Mutations in a nanobody modelled against ribonuclease VapC

Target, ribonuclease VapC from Micrococcales: MDYPVILLDTNVLIAPPAVWPAGAVLGSSIISLAELQHGIRSSASEEIRRNRVHRLAVWRELMDWILFDEHAAESYGELAARVKRLRPQHARSKDIMIAAQAHSLGIPLMTRNARDFEWVEDVVEILEAGD

Starting nanobody, numbered sequentially along the chain: QVQLQESGGGLVQAGGSLRLSCAASGRISINMAIGWFRQAPGKEREFVATITLADGNTYYTDSVKGRFTISRDNAKNTVYLQMNSLKPDDTAVYYCAAGAGFKRGLSLASRYNYWGQGTQVTVSS

Predicted complex (target, then binder):
Amino acid sequence: MDYPVILLDTNVLIAPPAVWPAGAVLGSSIISLAELQHGIRSSASEEIRRNRVHRLAVWRELMDWILFDEHAAESYGELAARVKRLRPQHARSKDIMIAAQAHSLGIPLMTRNARDFEWVEDVVEILEAGD
Amino acid sequence: QVQLQESGGGLVQAGGSLRLSCAASGRISINMAIGWFRQAPGKEREFVATITLADGNTYYTDSVKGRFTISRDNAKNTVYLQMNSLKPDDTAVYYCAAGAGFKRGLSLASRYNYWGQGTQVTVSS
Repeated sequence: MDYPVILLDTNVLIAPPAVWPAGAVLGSSIISLAELQHGIRSSASEEIRRNRVHRLAVWRELMDWILFDEHAAESYGELAARVKRLRPQHARSKDIMIAAQAHSLGIPLMTRNARDFEWVEDVVEILEAGD
Repeated sequence: QVQLQESGGGLVQAGGSLRLSCAASGRISINMAIGWFRQAPGKEREFVATITLADGNTYYTDSVKGRFTISRDNAKNTVYLQMNSLKPDDTAVYYCAAGAGFKRGLSLASRYNYWGQGTQVTVSS
């Protein structure tokens, strides 16, 4: 199903592509916000921390952070069961939660590593971010 | 997975009021927006108003600001459009629509993937 709205994986927020799909409205997950906040507090130096704080402030001006609601939780159960059956490499709970949000809303998920989501590509449209 | 049913349309004199209802059922995500579009004969479908469910914020096209109010009930499955000070130019089929509730671009019909069948509003002069 084709929507004008695209959900961004955390790695796209960290390393955004130079070119975005034309006409797309970009959104983000509250799970990605949590990951970015953790990254700020785990920074190896004050310089890295300041850069991450600045970048997040820019993203907060641009993005909505969708919530993990009951329907996302239902999707999570379905997708987590697929992970158990398909045994994909490095399927993390946070990746499953973000994919569940995209699944529950019927919107595509953009990521820098489509292999991280091979286990759901039949039920979630996966877009790979360019360079 | 979302079904939308409009009601409350009808014939009204200019200056009058109508209240449209949109009953939503199925998988209603808190991350959705539910809103109203209208289409007059021979025109493109036009954004009217929308409400984002996560925070209850409302958004209106300029021509209806101050006259129309979008709201939802506390049960969260019905969205209303209170239309006051109606003008003949408001005559249209009004459609309820639901889609992802990202605030940017909420006026774009392409953002809404669930639609009702529409209810006719006719404002006589």

All structures and binding effects described here, however plausible, were computed rather than measured.

1. Following p.Asn31Ile/p.Arg111Trp, the complex showed greatly impaired predicted binding. In the parent, the starting nanobody, Asn31 (CDR1) hydrogen-bonded to the target's Leu67 backbone and lay against its Ile66, Leu67 and Leu105. Binder Arg111 (CDR3) rested on target Pro4, Val5 and Val25. Isoleucine lacks the amide and tryptophan adds rigid bulk, but without a reliable pose neither could be singled out.

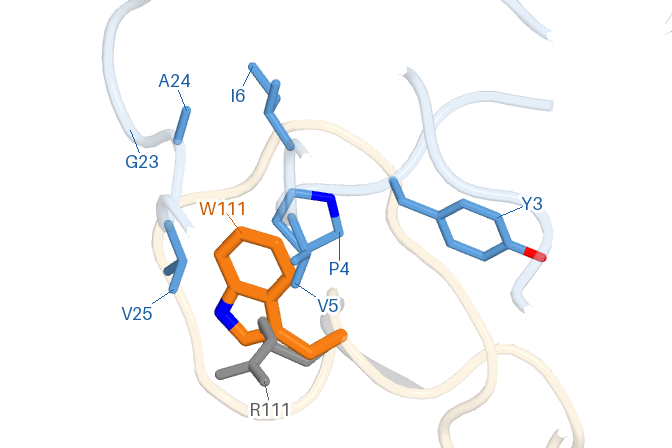
p.Arg111Trp overlaid on the parent's pose near target Pro4, Val5 and Val25, with the old side chain gray, the new one orange and target residues blue. The close-ups each come from a single predicted structure, whose polar contacts are dashed; the text follows the consensus of the predictions, so the two can differ.

2. After p.Ile28Gln/p.Ser110Met, the computed affinity was much lower. Binder Ile28 (CDR1) had bonded to target His71 through its backbone, while binder Ser110 (CDR3) only grazed target Pro4. The variant could not be placed with confidence, and these contacts did not explain the loss.

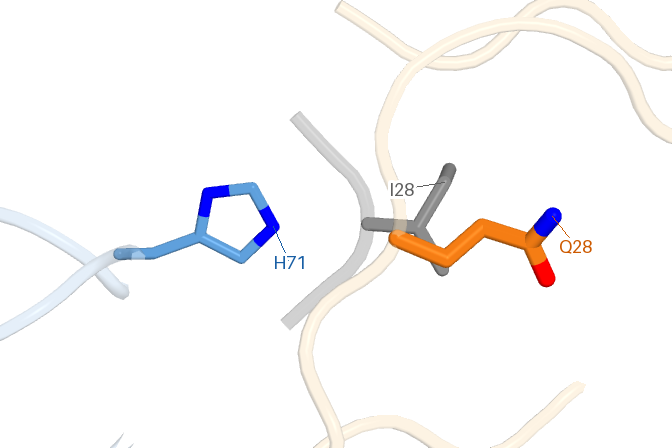
p.Ile28Gln beside target His71.

3. Applied to the parent, p.Ser29Asn/p.Arg104Ser was predicted to be detrimental to binding. Binder Ser29 (CDR1) had hydrogen-bonded to target Asp69, and binder Arg104 (CDR3) to the target's Leu62 backbone. The new pose was uncertain; changing the reach of either side chain may have broken its bond.

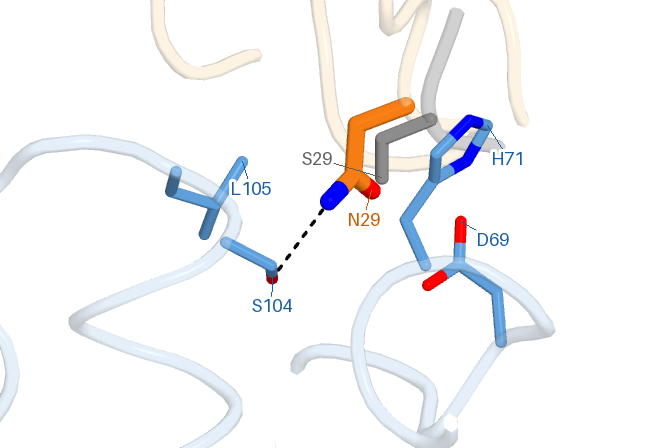
p.Ser29Asn near target Asp69, His71 and Leu105.

4. Following p.Ser29Lys, modelled binding was severely impaired, and no dependable pose emerged. Although lysine could in principle pair with target Asp69, this single mutation suggested that the site suited a short hydroxyl donor better than a long, charged chain.

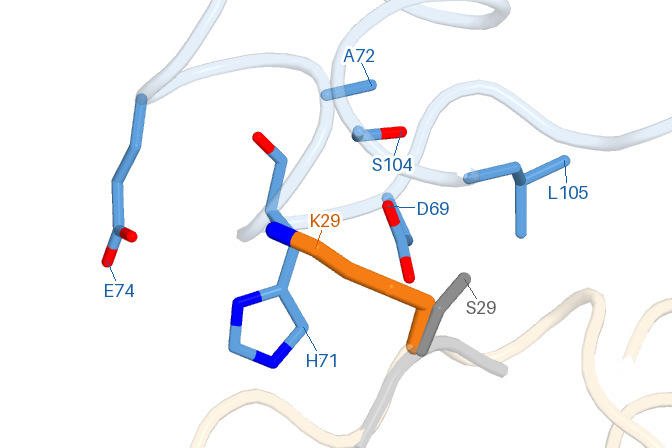
p.Ser29Lys overlaid on the parent's pose near target Asp69, His71 and Glu74.

5. After p.Arg27His/p.Ser29Ala, the predicted affinity was far lower, with the binder's placement unresolved. Its Arg27 (CDR1) had formed a salt bridge with Glu74 on a target helix, lain against His71 and bonded to that residue's backbone. Histidine is shorter and mostly uncharged, and alanine has no hydroxyl to offer target Asp69, so either mutation could have contributed.

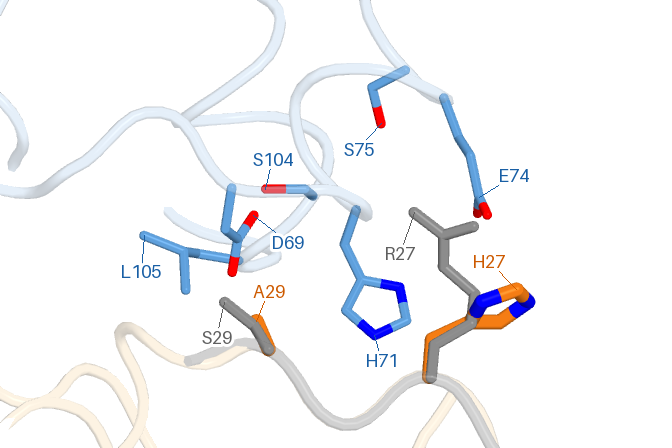
p.Arg27His/p.Ser29Ala near target Asp69, His71 and Glu74.

6. The mutation p.Phe102Tyr was predicted to be detrimental to binding. Binder Phe102 (CDR3) had nestled against target Val5, Leu26, Gly27, Ile66 and Ile107, of which tyrosine retained only Val5 and Ile66. Elsewhere, binder Arg27 lost its bond to the target's His71 backbone, and binder Asn31 and Ala100 left target Leu105 and Val5, respectively. The added hydroxyl probably fitted poorly in this largely nonpolar site.

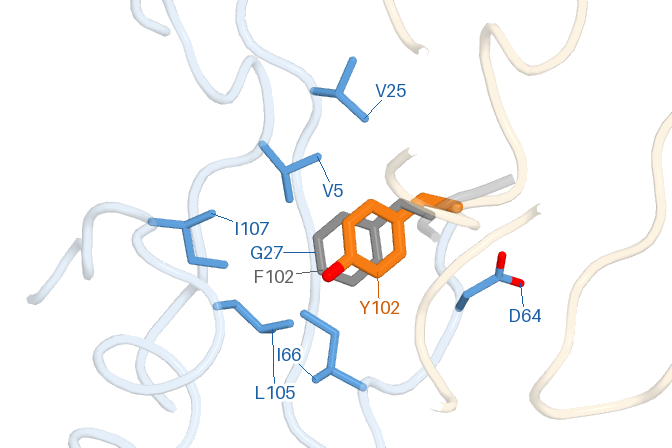
p.Phe102Tyr among target Val5, Gly27, Ile66 and Ile107.

7. Following p.Asn113Gln, the complex showed improved predicted binding. Binder Asn113 (CDR3) had only brushed target Leu105, whereas glutamine hydrogen-bonded to the target's Gly106 backbone. The extra methylene apparently brought the amide within reach. This variant became the parent.

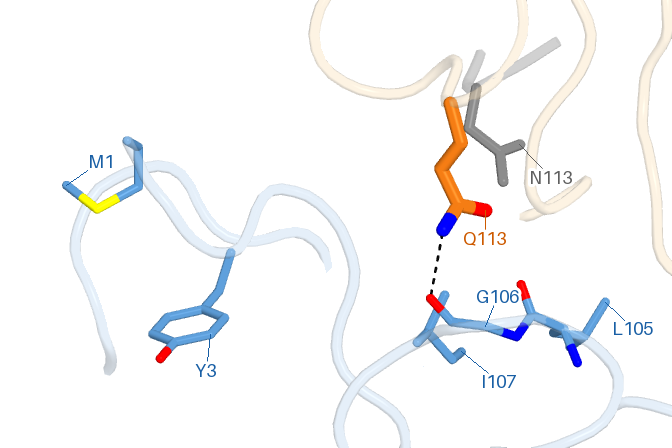
p.Asn113Gln near target Leu105, Gly106 and Ile107.

8. After p.Phe102Gln/p.Arg111Tyr, the modelled affinity was much lower, and no trustworthy pose was obtained. Binder Phe102 and Arg111 had both covered Val5 and Val25 on the target's strands. A polar amide at 102 probably suited that surface poorly, although the ring at 111 could also have interfered.

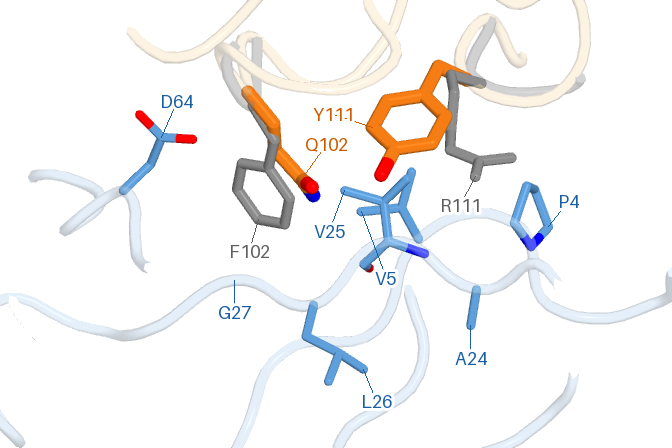
p.Phe102Gln/p.Arg111Tyr overlaid on the parent's pose near target Val5, Val25 and Gly27.

9. On its own, p.Asn31His was predicted to be strongly detrimental to binding, leaving the pose in doubt. Histidine can donate a hydrogen bond, but its larger ring presumably could not reproduce asparagine's bond to the target's Leu67 backbone while fitting between target Ile66 and Leu105.

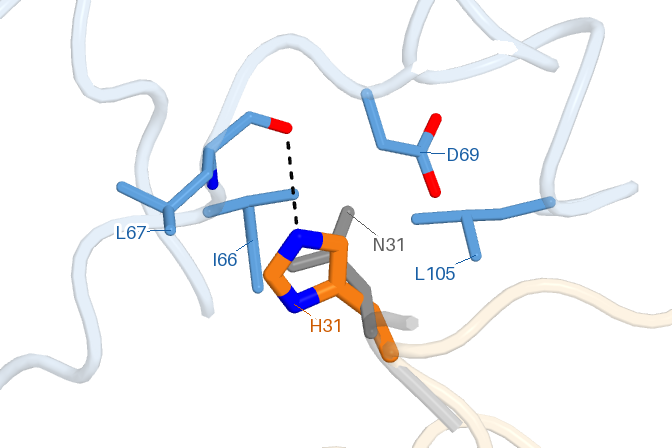
p.Asn31His near target Ile66, Leu67 and Leu105.

10. Following p.Asn31Met/p.Ala54Ser, computed binding was greatly impaired, with no credible pose. Binder Ala54 (CDR2) had made only marginal contact with target Leu67. Given variant 9, the loss of the binder's Asn31 amide was the likelier cause, though it was not isolated here.

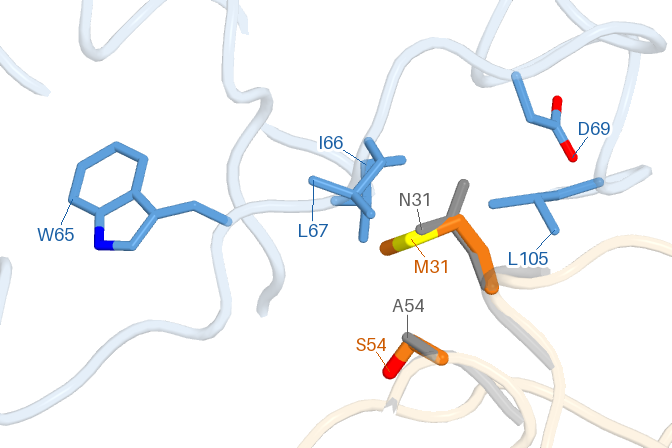
p.Asn31Met/p.Ala54Ser overlaid on the parent's pose near target Trp65, Ile66 and Leu67.

11. After p.Ala100Val/p.Lys103Arg, the predicted affinity was higher. In CDR3, Ala100 had scarcely reached target Val5 in this parent, whereas valine packed against target Val5 and Leu105. Binder Arg103 kept lysine's packing and main-chain bond with target Asp64, adding a salt bridge to it and a hydrogen bond to the target's Met63 backbone. Both the added nonpolar bulk and the guanidinium group plausibly helped, and both mutations were carried forward.

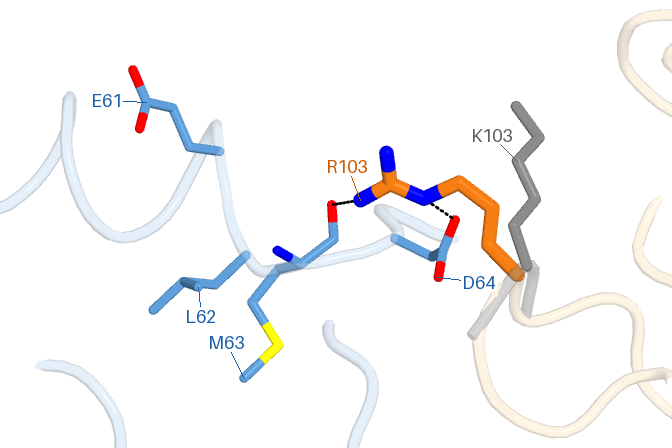
p.Lys103Arg beside target Met63 and Asp64.

12. Applied to the new parent, p.Phe102Leu was predicted to be roughly neutral for binding. Leucine preserved contact with target Val5, Val25, Gly27, Asp64 and Ile66 but not Leu26, and binder Val100 lost touch with target Leu105. Nonpolar character thus seemed to matter more at 102 than aromaticity. Phenylalanine was retained.

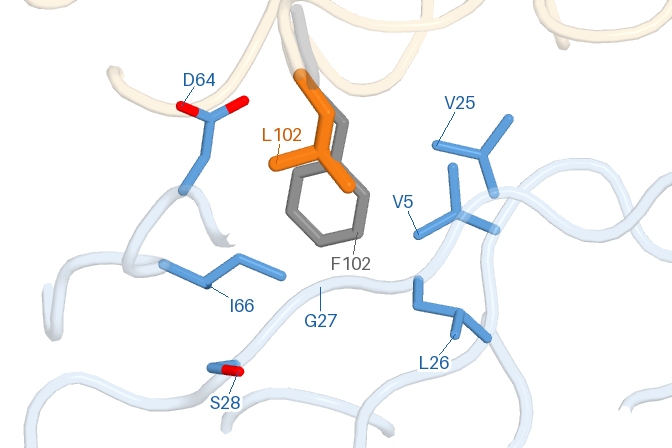
p.Phe102Leu among target Val5, Val25, Gly27 and Ile66.

13. Following p.Arg111Leu/p.Gln113Ile, the complex showed impaired predicted binding. Binder Leu111 kept target Val5 and Val25 but not Pro4. In this parent, Gln113 had bonded to the target's Leu105 backbone; isoleucine, whose side chain cannot do so, made no stable contact. Binder Asn31 also lost its packing against that leucine. The missing hydrogen bond was a plausible but unproven cause.

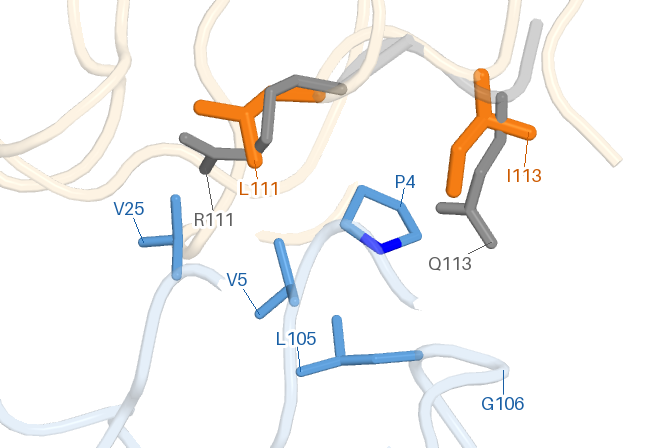
p.Arg111Leu/p.Gln113Ile near target Val5, Val25 and Leu105.

14. After p.Ala54Arg/p.Gln113Tyr, the computed affinity was lower. Binder Arg54 lay against target Leu67 and bonded to the Trp65 backbone, and binder Arg104 gained a bond to the target's Glu61 backbone. Binder Tyr113 exchanged the bond to target Leu105 for packing on Pro4 and Ile107. However, binder Ile30, Val100 and Arg111 lost their packing on target Leu67, Leu105 and Val5, respectively. The new contacts apparently did not compensate for those displaced.

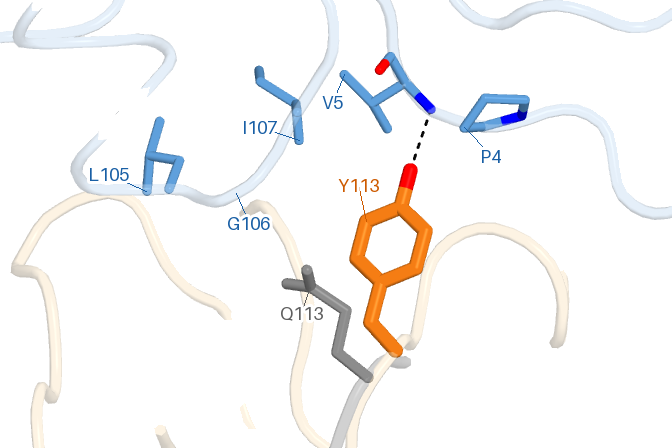
p.Gln113Tyr near target Pro4, Leu105 and Ile107.

15. The pair p.Ile28Val/p.Arg111Val was predicted to be highly beneficial for binding. Binder Val28 preserved the main-chain bond to target His71. Binder Val111 stayed on target Val5 and Val25 while giving up Pro4, and binder Val100 lost contact with target Val5. The contacts did not explain the gain. A compact, uncharged residue may have suited the target's valines better than arginine, but neither mutation was tested alone. Both entered the parent.

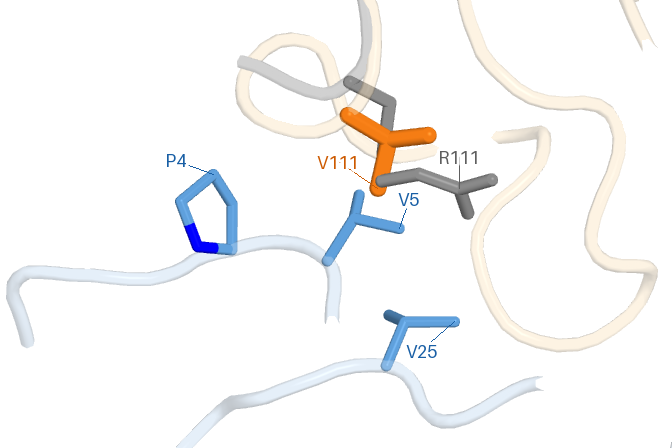
p.Arg111Val beside target Pro4, Val5 and Val25.

16. Following p.Asn31Leu/p.Val111Met, modelled binding was severely impaired. The binder shifted, its Leu31 making no lasting contact and its Met111 reaching only target Val25. Binder Arg27 exchanged target Glu74 for Asp69 and, like binder Gln1, bonded to the target's Ser104 backbone. Binder Val28 and Ile30 lost their holds on target His71 and Leu67, respectively. This fitted a role for Asn31 in anchoring CDR1, although the methionine may also have contributed.

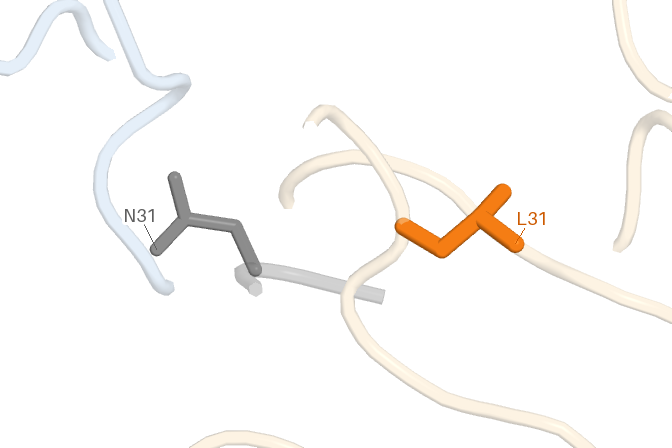
p.Asn31Leu, with the parent binder overlaid on the variant's pose.

The best design was variant 15, carrying p.Ile28Val/p.Ala100Val/p.Lys103Arg/p.Arg111Val/p.Asn113Gln. Its interface was modelled with confidence, and its predicted binding far exceeded that of the starting nanobody.

Final sequence: QVQLQESGGGLVQAGGSLRLSCAASGRVSINMAIGWFRQAPGKEREFVATITLADGNTYYTDSVKGRFTISRDNAKNTVYLQMNSLKPDDTAVYYCAAGVGFRRGLSLASVYQYWGQGTQVTVSS

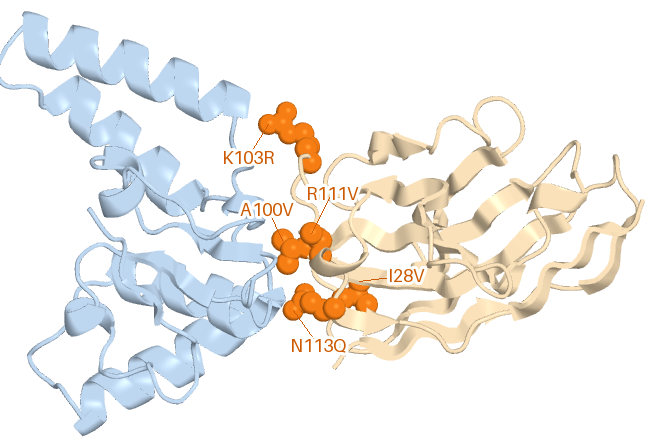
The final complex, with the target pale blue, the binder pale orange and side chains differing from the start shown as orange spheres.

In CDR1, the predictions favored preserving the original polar contacts: Arg27 paired with target Glu74, the small Ser29 hydroxyl bonded to target Asp69, and the Asn31 amide bonded to the target's Leu67 backbone. The binder's main chain at 28 and 30 held target His71 and Asp69. Every variant replacing Ser29 or Asn31 fared worse, although only p.Ser29Lys and p.Asn31His were tested singly.

In CDR3, they favored nonpolar side chains over the target's strands and nearby residues: phenylalanine or leucine at 102, valine at 111 against target Val5 and Val25, and valine at 100 against target Leu105 and Ile107. Around these, they favored long hydrogen-bond donors, namely Arg103 for target Asp64 and the Met63 backbone, and Gln113 for the target backbone at Leu105 or Gly106. Support for Val28, Val100, Arg103 and Val111 came only from paired mutations. The predictions argued against polar groups at 102 and, less directly, against bulky replacements at 111 or loss of the amide at 113.